A nanobody against a DUF2190 family protein

The site on this DUF2190 family protein from Candidatus Hydrogenedentes poses a problem of mixed chemistry. Its loops and strands set charged and polar groups, which are costly to strip of water, beside small nonpolar residues, and a binder must accommodate both kinds of surface. All structures and outcomes described here are computed rather than measured, and may be mistaken.

Target sequence: MAYGDVGGAVTELVVTCRTPASGAVNIAAGDAVKLTGAYTVDNATADEDAVFGQALADADANNVAIPVKVRGICVFSYAGTAPTVDGVKGIVASATDGKVKTPASGNGQGVNVKVDTGAAQVHGSVVRKAIAGWT

Starting nanobody: EVQLVESGGGLVQPGGSLRLSCAASGFRISRAEMAWYRQAPGKGRELVAGILRRGDTEYADSVKGRFTISRDNAKNTLYLQMNSLRPEDTAVYYCAADRFDPELGRYTTHWGQGTLVTVSS

Residues are numbered sequentially along each chain, not by an antibody scheme. In the starting model, the binder's CDR1 pairs Arg31 with target Asp58 and Asp60, and Glu33 with target Lys99. Its CDR2 pairs Arg53 with target Asp31 and Arg54 with target Asp97, while its CDR3 lays Phe100, Pro102 and Tyr107 against the surface. Each variant is made from and compared with the working design, the best one so far.

Variant 1. E33D with F100L is predicted to destabilize the complex greatly. In the working design, binder Glu33 reaches target Lys99, and binder Phe100 rests on target Ala29, Gly30 and Gln54. The variant cannot be placed reliably, so its contacts are unknown. A shorter acid may fall short of the lysine, and leucine lacks the flat face of a ring, but the two effects cannot be separated.

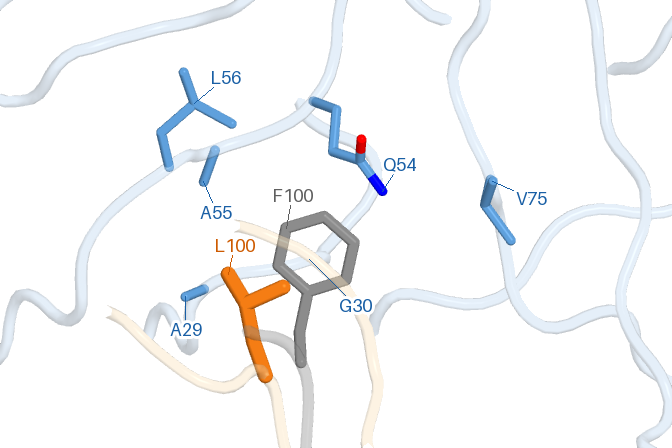
F100L is laid onto the earlier design's pose, with the old side chain gray, the new one orange, and target residues including Ala29, Gly30 and Gln54 blue. The close-ups each come from a single predicted structure, whose polar contacts are dashed; some don't hold up in repeat predictions, and the text doesn't count them.

Variant 2. R53M underperforms in silico. Binder Arg53 lies against target Ala28 and forms a salt bridge with target Asp31, whereas the methionine variant has no dependable pose. Methionine keeps a long, flexible chain but gives up charge and hydrogen-bond donors, which suggests that the guanidinium group is what matters here.

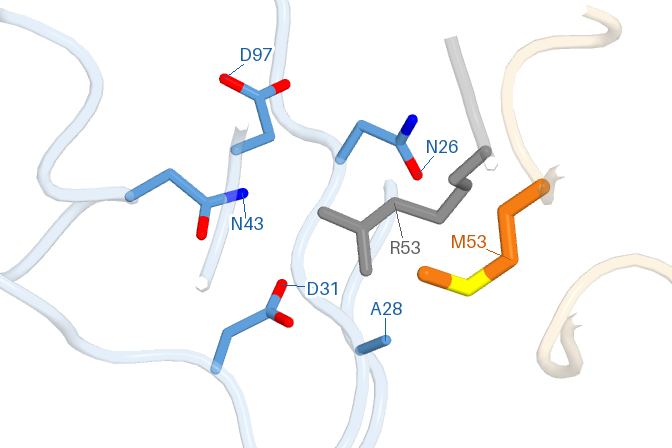
R53M is shown with target Ala28, Asp31 and Asp97.

Variant 3. R31F is predicted to stabilize the complex. Binder Arg31 forms salt bridges with target Asp58 and Asp60; the phenylalanine instead spreads across target Ile27, Ala28, Asp58, Ala59 and Asp60. Covering this partly nonpolar patch probably repays the loss of ion pairs, for which water competes. Phe31 enters the working design.

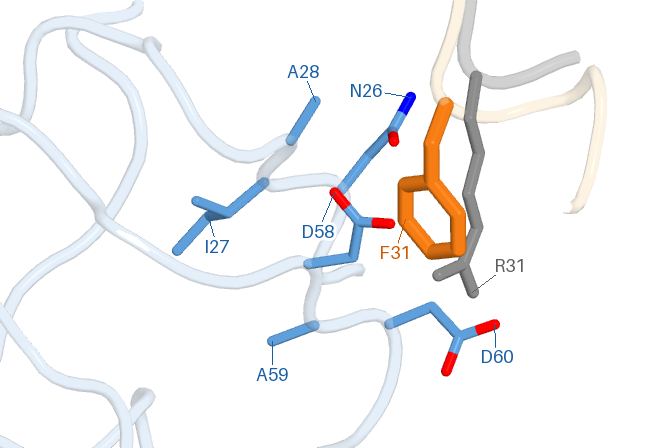
R31F is shown with target Ile27, Ala28, Asp58, Ala59 and Asp60.

Variant 4. R53N with G105L is expected to hurt. Binder Arg53, which in the working design also hydrogen-bonds to the backbone of target Asp97, gives way to an asparagine that only grazes target Ala28 and Asp31. Binder Leu105 meets target Val6 and binder Arg54 takes up a salt bridge with target Asp31, while binder Pro102 leaves target Leu56. The gains apparently do not make up for the missing arginine, although neither edit is tested alone.

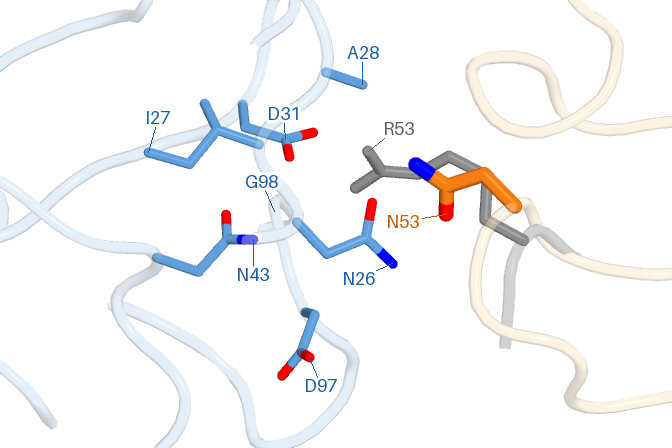
R53N is shown with target Ala28, Asp31 and Asp97.

Variant 5. F100W underperforms by a wide margin in silico. The tryptophan retains the phenylalanine's contacts with target Ala29, Gly30 and Gln54 and adds Val75. Binder Tyr107 gains packing against target Gly30, but binder Pro102 loses target Leu56. These contacts do not explain so large a penalty; possibly the bigger ring disturbs the seating of CDR3.

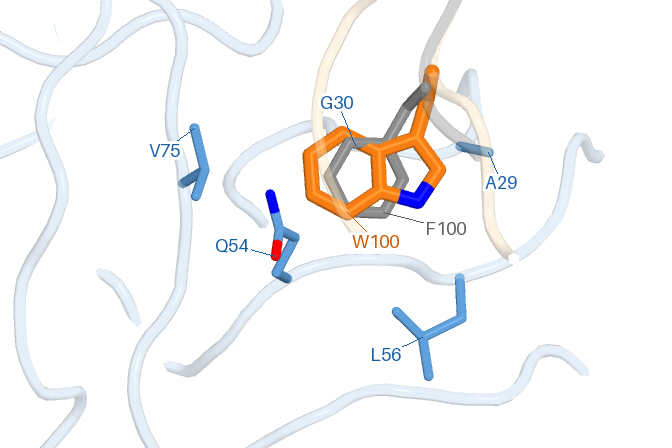
F100W is shown with target Ala29, Gly30, Gln54 and Val75.

Variant 6. E33Q with Y107T leaves predicted stability about the same, and neither edit is kept. Binder Gln33 holds target Lys99 by a hydrogen bond in place of the salt bridge. Binder Tyr107 bonds to the backbone of target Gly30 and covers target Val75, Phe76, Ser77 and Gln121, whereas threonine makes only a backbone hydrogen bond to that glutamine. Binder Arg53 also loses its bond to the target backbone. Neighbors may compensate: binder Arg106 settles against target Val75 and Gln121, and binder Phe100 replaces Pro102 on target Leu56.

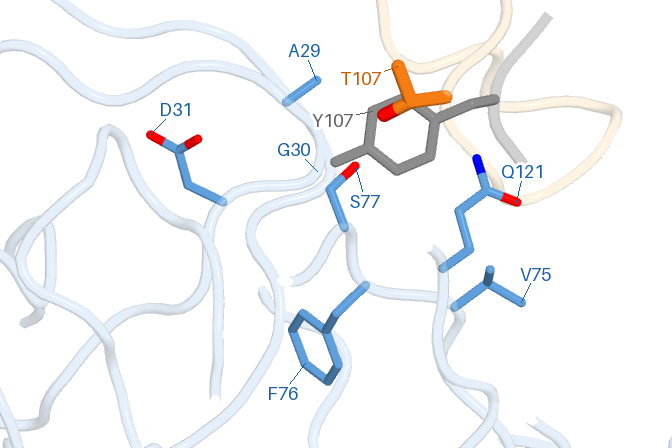
Y107T is shown with target Gly30, Phe76, Ser77 and Gln121.

Variant 7. F31Y with R54I is predicted to destabilize the complex severely. No reliable pose emerges. One edit adds a hydroxyl to the binder's well-packed Phe31 ring. The other removes binder Arg54, which lies against target Asp97 and bonds to the backbone of target Ala95. Either could be responsible.

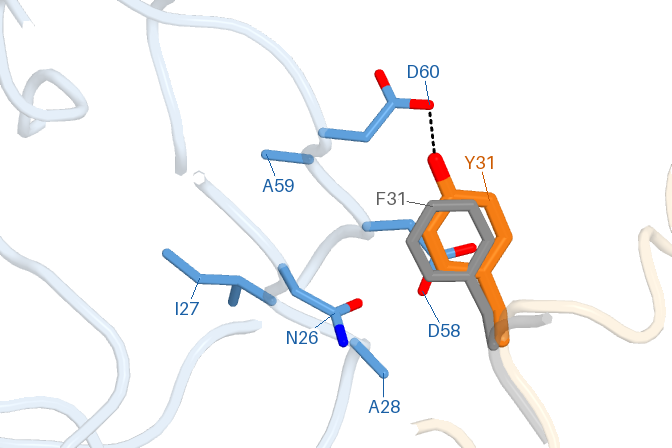
F31Y is shown with target Ile27, Ala28, Asp58 and Asp60.

Variant 8. L52W with Y107L is expected to hurt. Binder position 52 makes only glancing contact with target Lys99 as either leucine or tryptophan. Binder Leu107 lacks the tyrosine's bond to target Gly30 and scarcely reaches target Ser77 and Gln121. Binder Arg106 gains target Val75, and binder Pro102 loses target Leu56. Unlike threonine, leucine at 107 makes no substitute hydrogen bond, which may matter, though the tryptophan could also carry a cost.

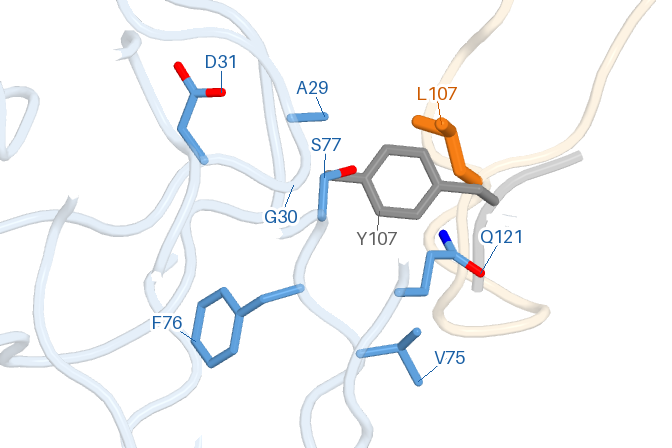
Y107L is shown with target Gly30, Ser77 and Gln121.

Variant 9. Together, R53H and F100W underperform in silico. Binder His53 hydrogen-bonds to target Asn26, Asp31 and Asp97, but the salt bridge is gone, as expected of a mostly neutral side chain. Binder Trp100 takes over target Leu56 from binder Pro102, and binder Leu52 and Tyr107 gain packing. The penalty is milder than for F100W alone, so the histidine's network may offset some of it.

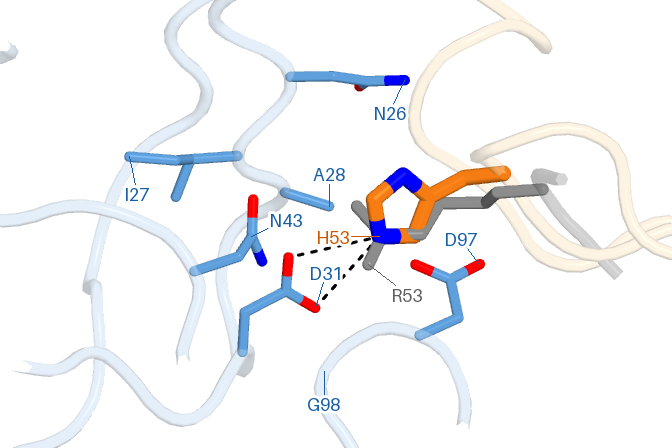
R53H is shown with target Asn26, Ala28, Asp31 and Asp97.

Variant 10. E33D with F100W is expected to hurt badly. The model gives no trustworthy placement, so it is unknown whether the binder's salt bridge to target Lys99 or its ring contact with target Ala29, Gly30 and Gln54 survives. F100W is very costly alone, so this result says little about the shorter acid.

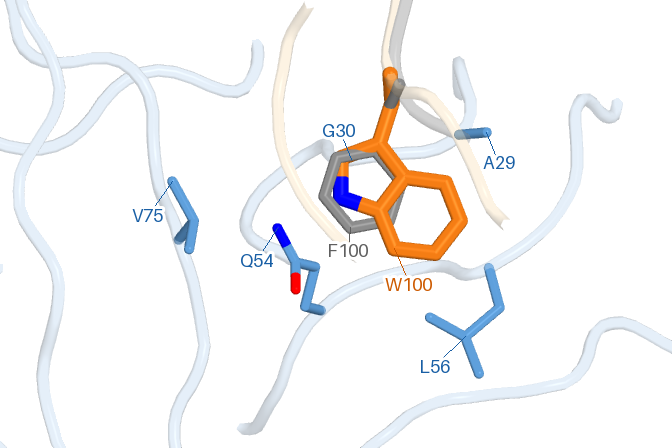
F100W is shown with target Ala29, Gly30, Gln54 and Leu56.

Variant 11. For F31Y with G105L, the prediction is a strongly destabilized complex. Binder Tyr31 keeps target Ala28 and Asp58 but loses Ile27, Ala59 and Asp60. Binder Leu105 and Phe100 now touch target Leu56 in place of binder Pro102, and binder Arg53 loses its bond to the target backbone. Both Tyr31 variants fare very poorly, suggesting that the patch has trouble accommodating a hydroxyl, though each carries a second edit.

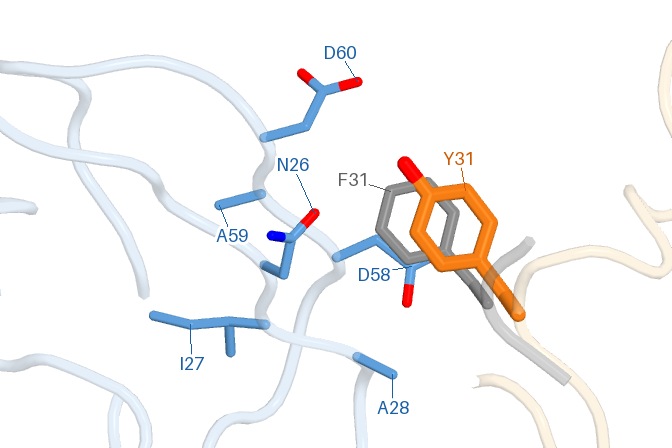
F31Y is shown with target Ile27, Ala28, Asp58, Ala59 and Asp60.

Variant 12. D98R with L104I outperforms the working design in silico. Binder Asp98 hardly reaches target Gln121, whereas the longer arginine hydrogen-bonds to target Ser77 and the backbone of target Ala119. These bonds plausibly outweigh its closeness to the like charge of target Lys99, and the loss of the bond from binder Arg53 to the target backbone. Binder position 104 goes from brushing target Val6 to no steady contact, so Arg98 is the likelier contributor, although it is not isolated. Both edits are carried forward.

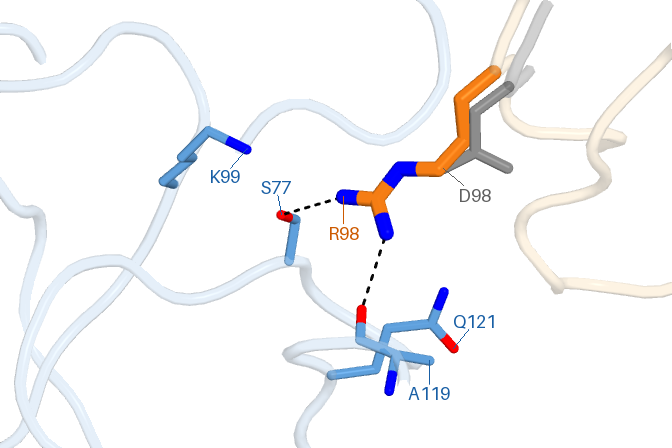
D98R is shown with target Ser77, Lys99, Ala119 and Gln121.

Variant 13. F31I with R106K is predicted to destabilize the complex greatly. Of the patch under binder Phe31, isoleucine covers only target Ala28 and Asp58, and binder Lys106 loses the arginine's already faint contacts. Binder Arg53 exchanges packing against target Ala28 for a bond to the backbone of target Asn26, and binder Arg99 pairs with target Asp58. The smaller footprint suggests that position 31 needs a broad ring as well as nonpolar character, though R106K may share the blame.

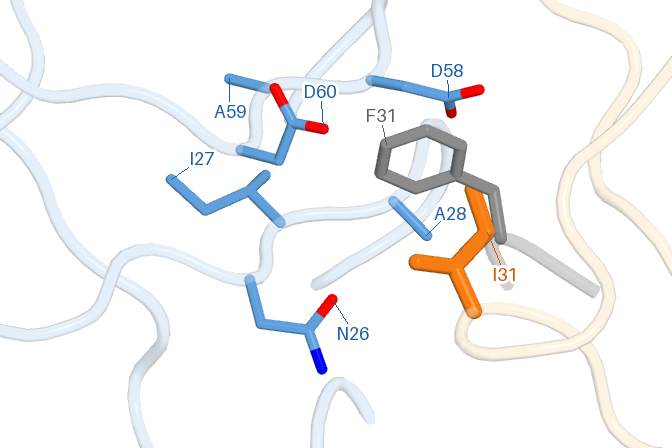
F31I is shown with target Ile27, Ala28, Asp58 and Ala59.

Variant 14. S30R with P102V is expected to help. Binder Ser30 only skims target Asn26, while arginine lies along target Asp60 and forms a salt bridge with it. Binder Val102 preserves the proline's contact with target Leu56. New hydrogen bonds involving backbone also join binder Arg98 to target Ala120 and binder Tyr107 to target Gln121. The gain may come from the added CDR1 contact, from a CDR3 freed of proline's constraint, or from both. The two edits join the working design.

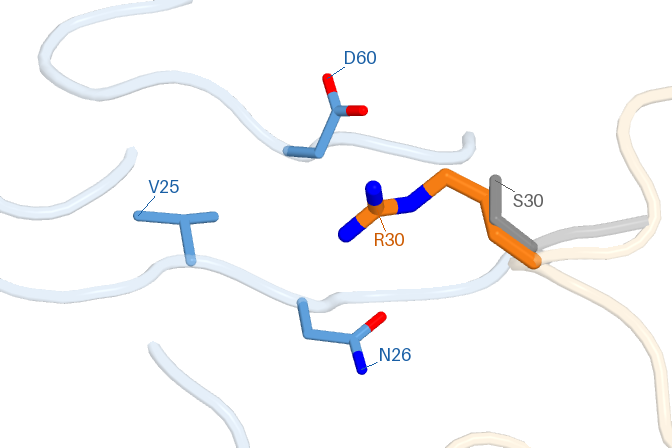
S30R is shown with target Val25, Asn26 and Asp60.

Variant 15. R28K with F100M underperforms in silico. Binder Lys28 keeps the arginine's salt bridge with target Asp60. Binder Met100 stays on target Ala29 and Gly30 but loses Gln54, and hydrogen bonds from binder Arg98 and Tyr107 to target Ser77, Ala120 and Gln121 disappear. The losses cluster in CDR3, suggesting that the phenyl ring helps position that loop.

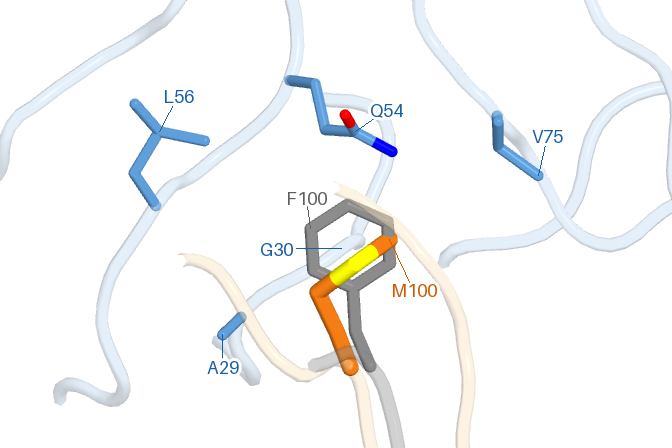
F100M is shown with target Ala29, Gly30 and Gln54.

Variant 16. R30F is expected to make little difference, and the working design keeps Arg30. The phenylalanine gives up the salt bridge with target Asp60 but rests against both that residue and target Asn26. Packing can apparently stand in for charge at this position.

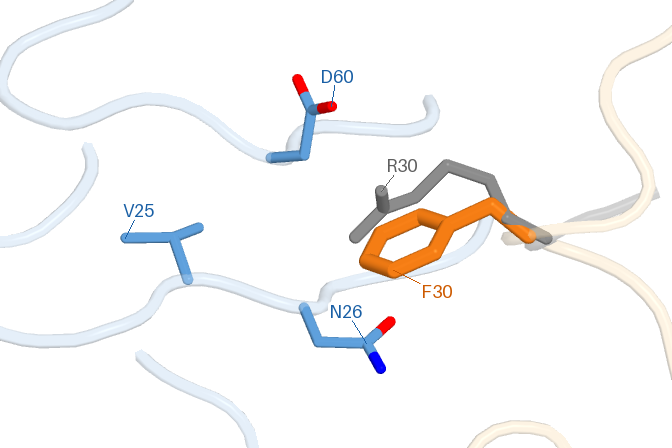
R30F is shown with target Val25, Asn26 and Asp60.

Variant 17. R53Y with R54N is predicted to destabilize the complex. Binder Tyr53 packs broadly and hydrogen-bonds to target Asp31 and Asn43, and binder Asn54 still touches target Asp97, but the salt bridges to these aspartates are lost. Binder Arg30 and Leu52 gain contacts, while binder Arg106 leaves target Val75 and approaches the like charge of target Lys114. Neutral polar groups seem a poor exchange for cations beside these acids.

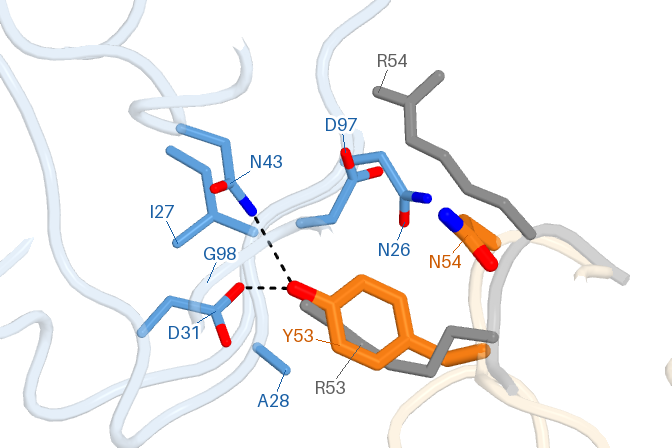
R53Y and R54N are shown with target Asn26, Asp31, Asn43 and Asp97.

The best design overall is variant 14, which carries S30R, R31F, D98R, P102V and L104I. It far outperforms the starting nanobody in silico, and its interface is modelled with confidence.

Final nanobody: EVQLVESGGGLVQPGGSLRLSCAASGFRIRFAEMAWYRQAPGKGRELVAGILRRGDTEYADSVKGRFTISRDNAKNTLYLQMNSLRPEDTAVYYCAARRFDVEIGRYTTHWGQGTLVTVSS

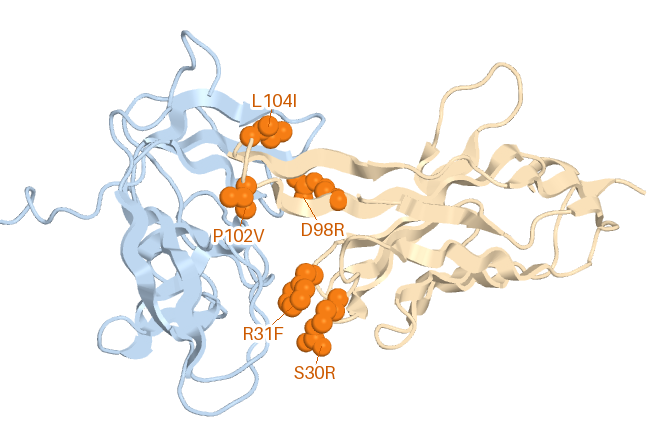
The whole final complex is shown with the target pale blue, the binder pale orange, and side chains that differ from the start as orange spheres.

The predictions favor a binder that sets phenyl rings among charged partners. Binder Phe31 covers target Ile27, Ala28 and Asp58 through Asp60, and binder Phe100 covers target Ala29, Gly30 and Gln54. Arginine is preferred at binder position 53, opposite target Asp31. With less direct evidence, the predictions also favor binder Arg54 opposite target Asp97, and binder Arg98 as a long hydrogen-bond donor to target Ser77 and the nearby backbone.

Other binder positions appear more permissive. Position 30 accepts arginine or phenylalanine against target Asp60, and valine serves at 102 against target Leu56. The binder's Glu33 and Tyr107 can be exchanged together for glutamine and threonine, which still hydrogen-bond to the target.

The clearest things to avoid in the binder are tryptophan at 100, a neutral residue at 53, and arginine in place of the ring at 31. Tyrosine or isoleucine at 31, leucine or methionine at 100, aspartate at 33 and leucine at 105 or 107 are also suspect, although they appear only alongside other edits. At this site, added contacts do not by themselves raise predicted stability; the side chain's shape and charge must also suit the patch it covers.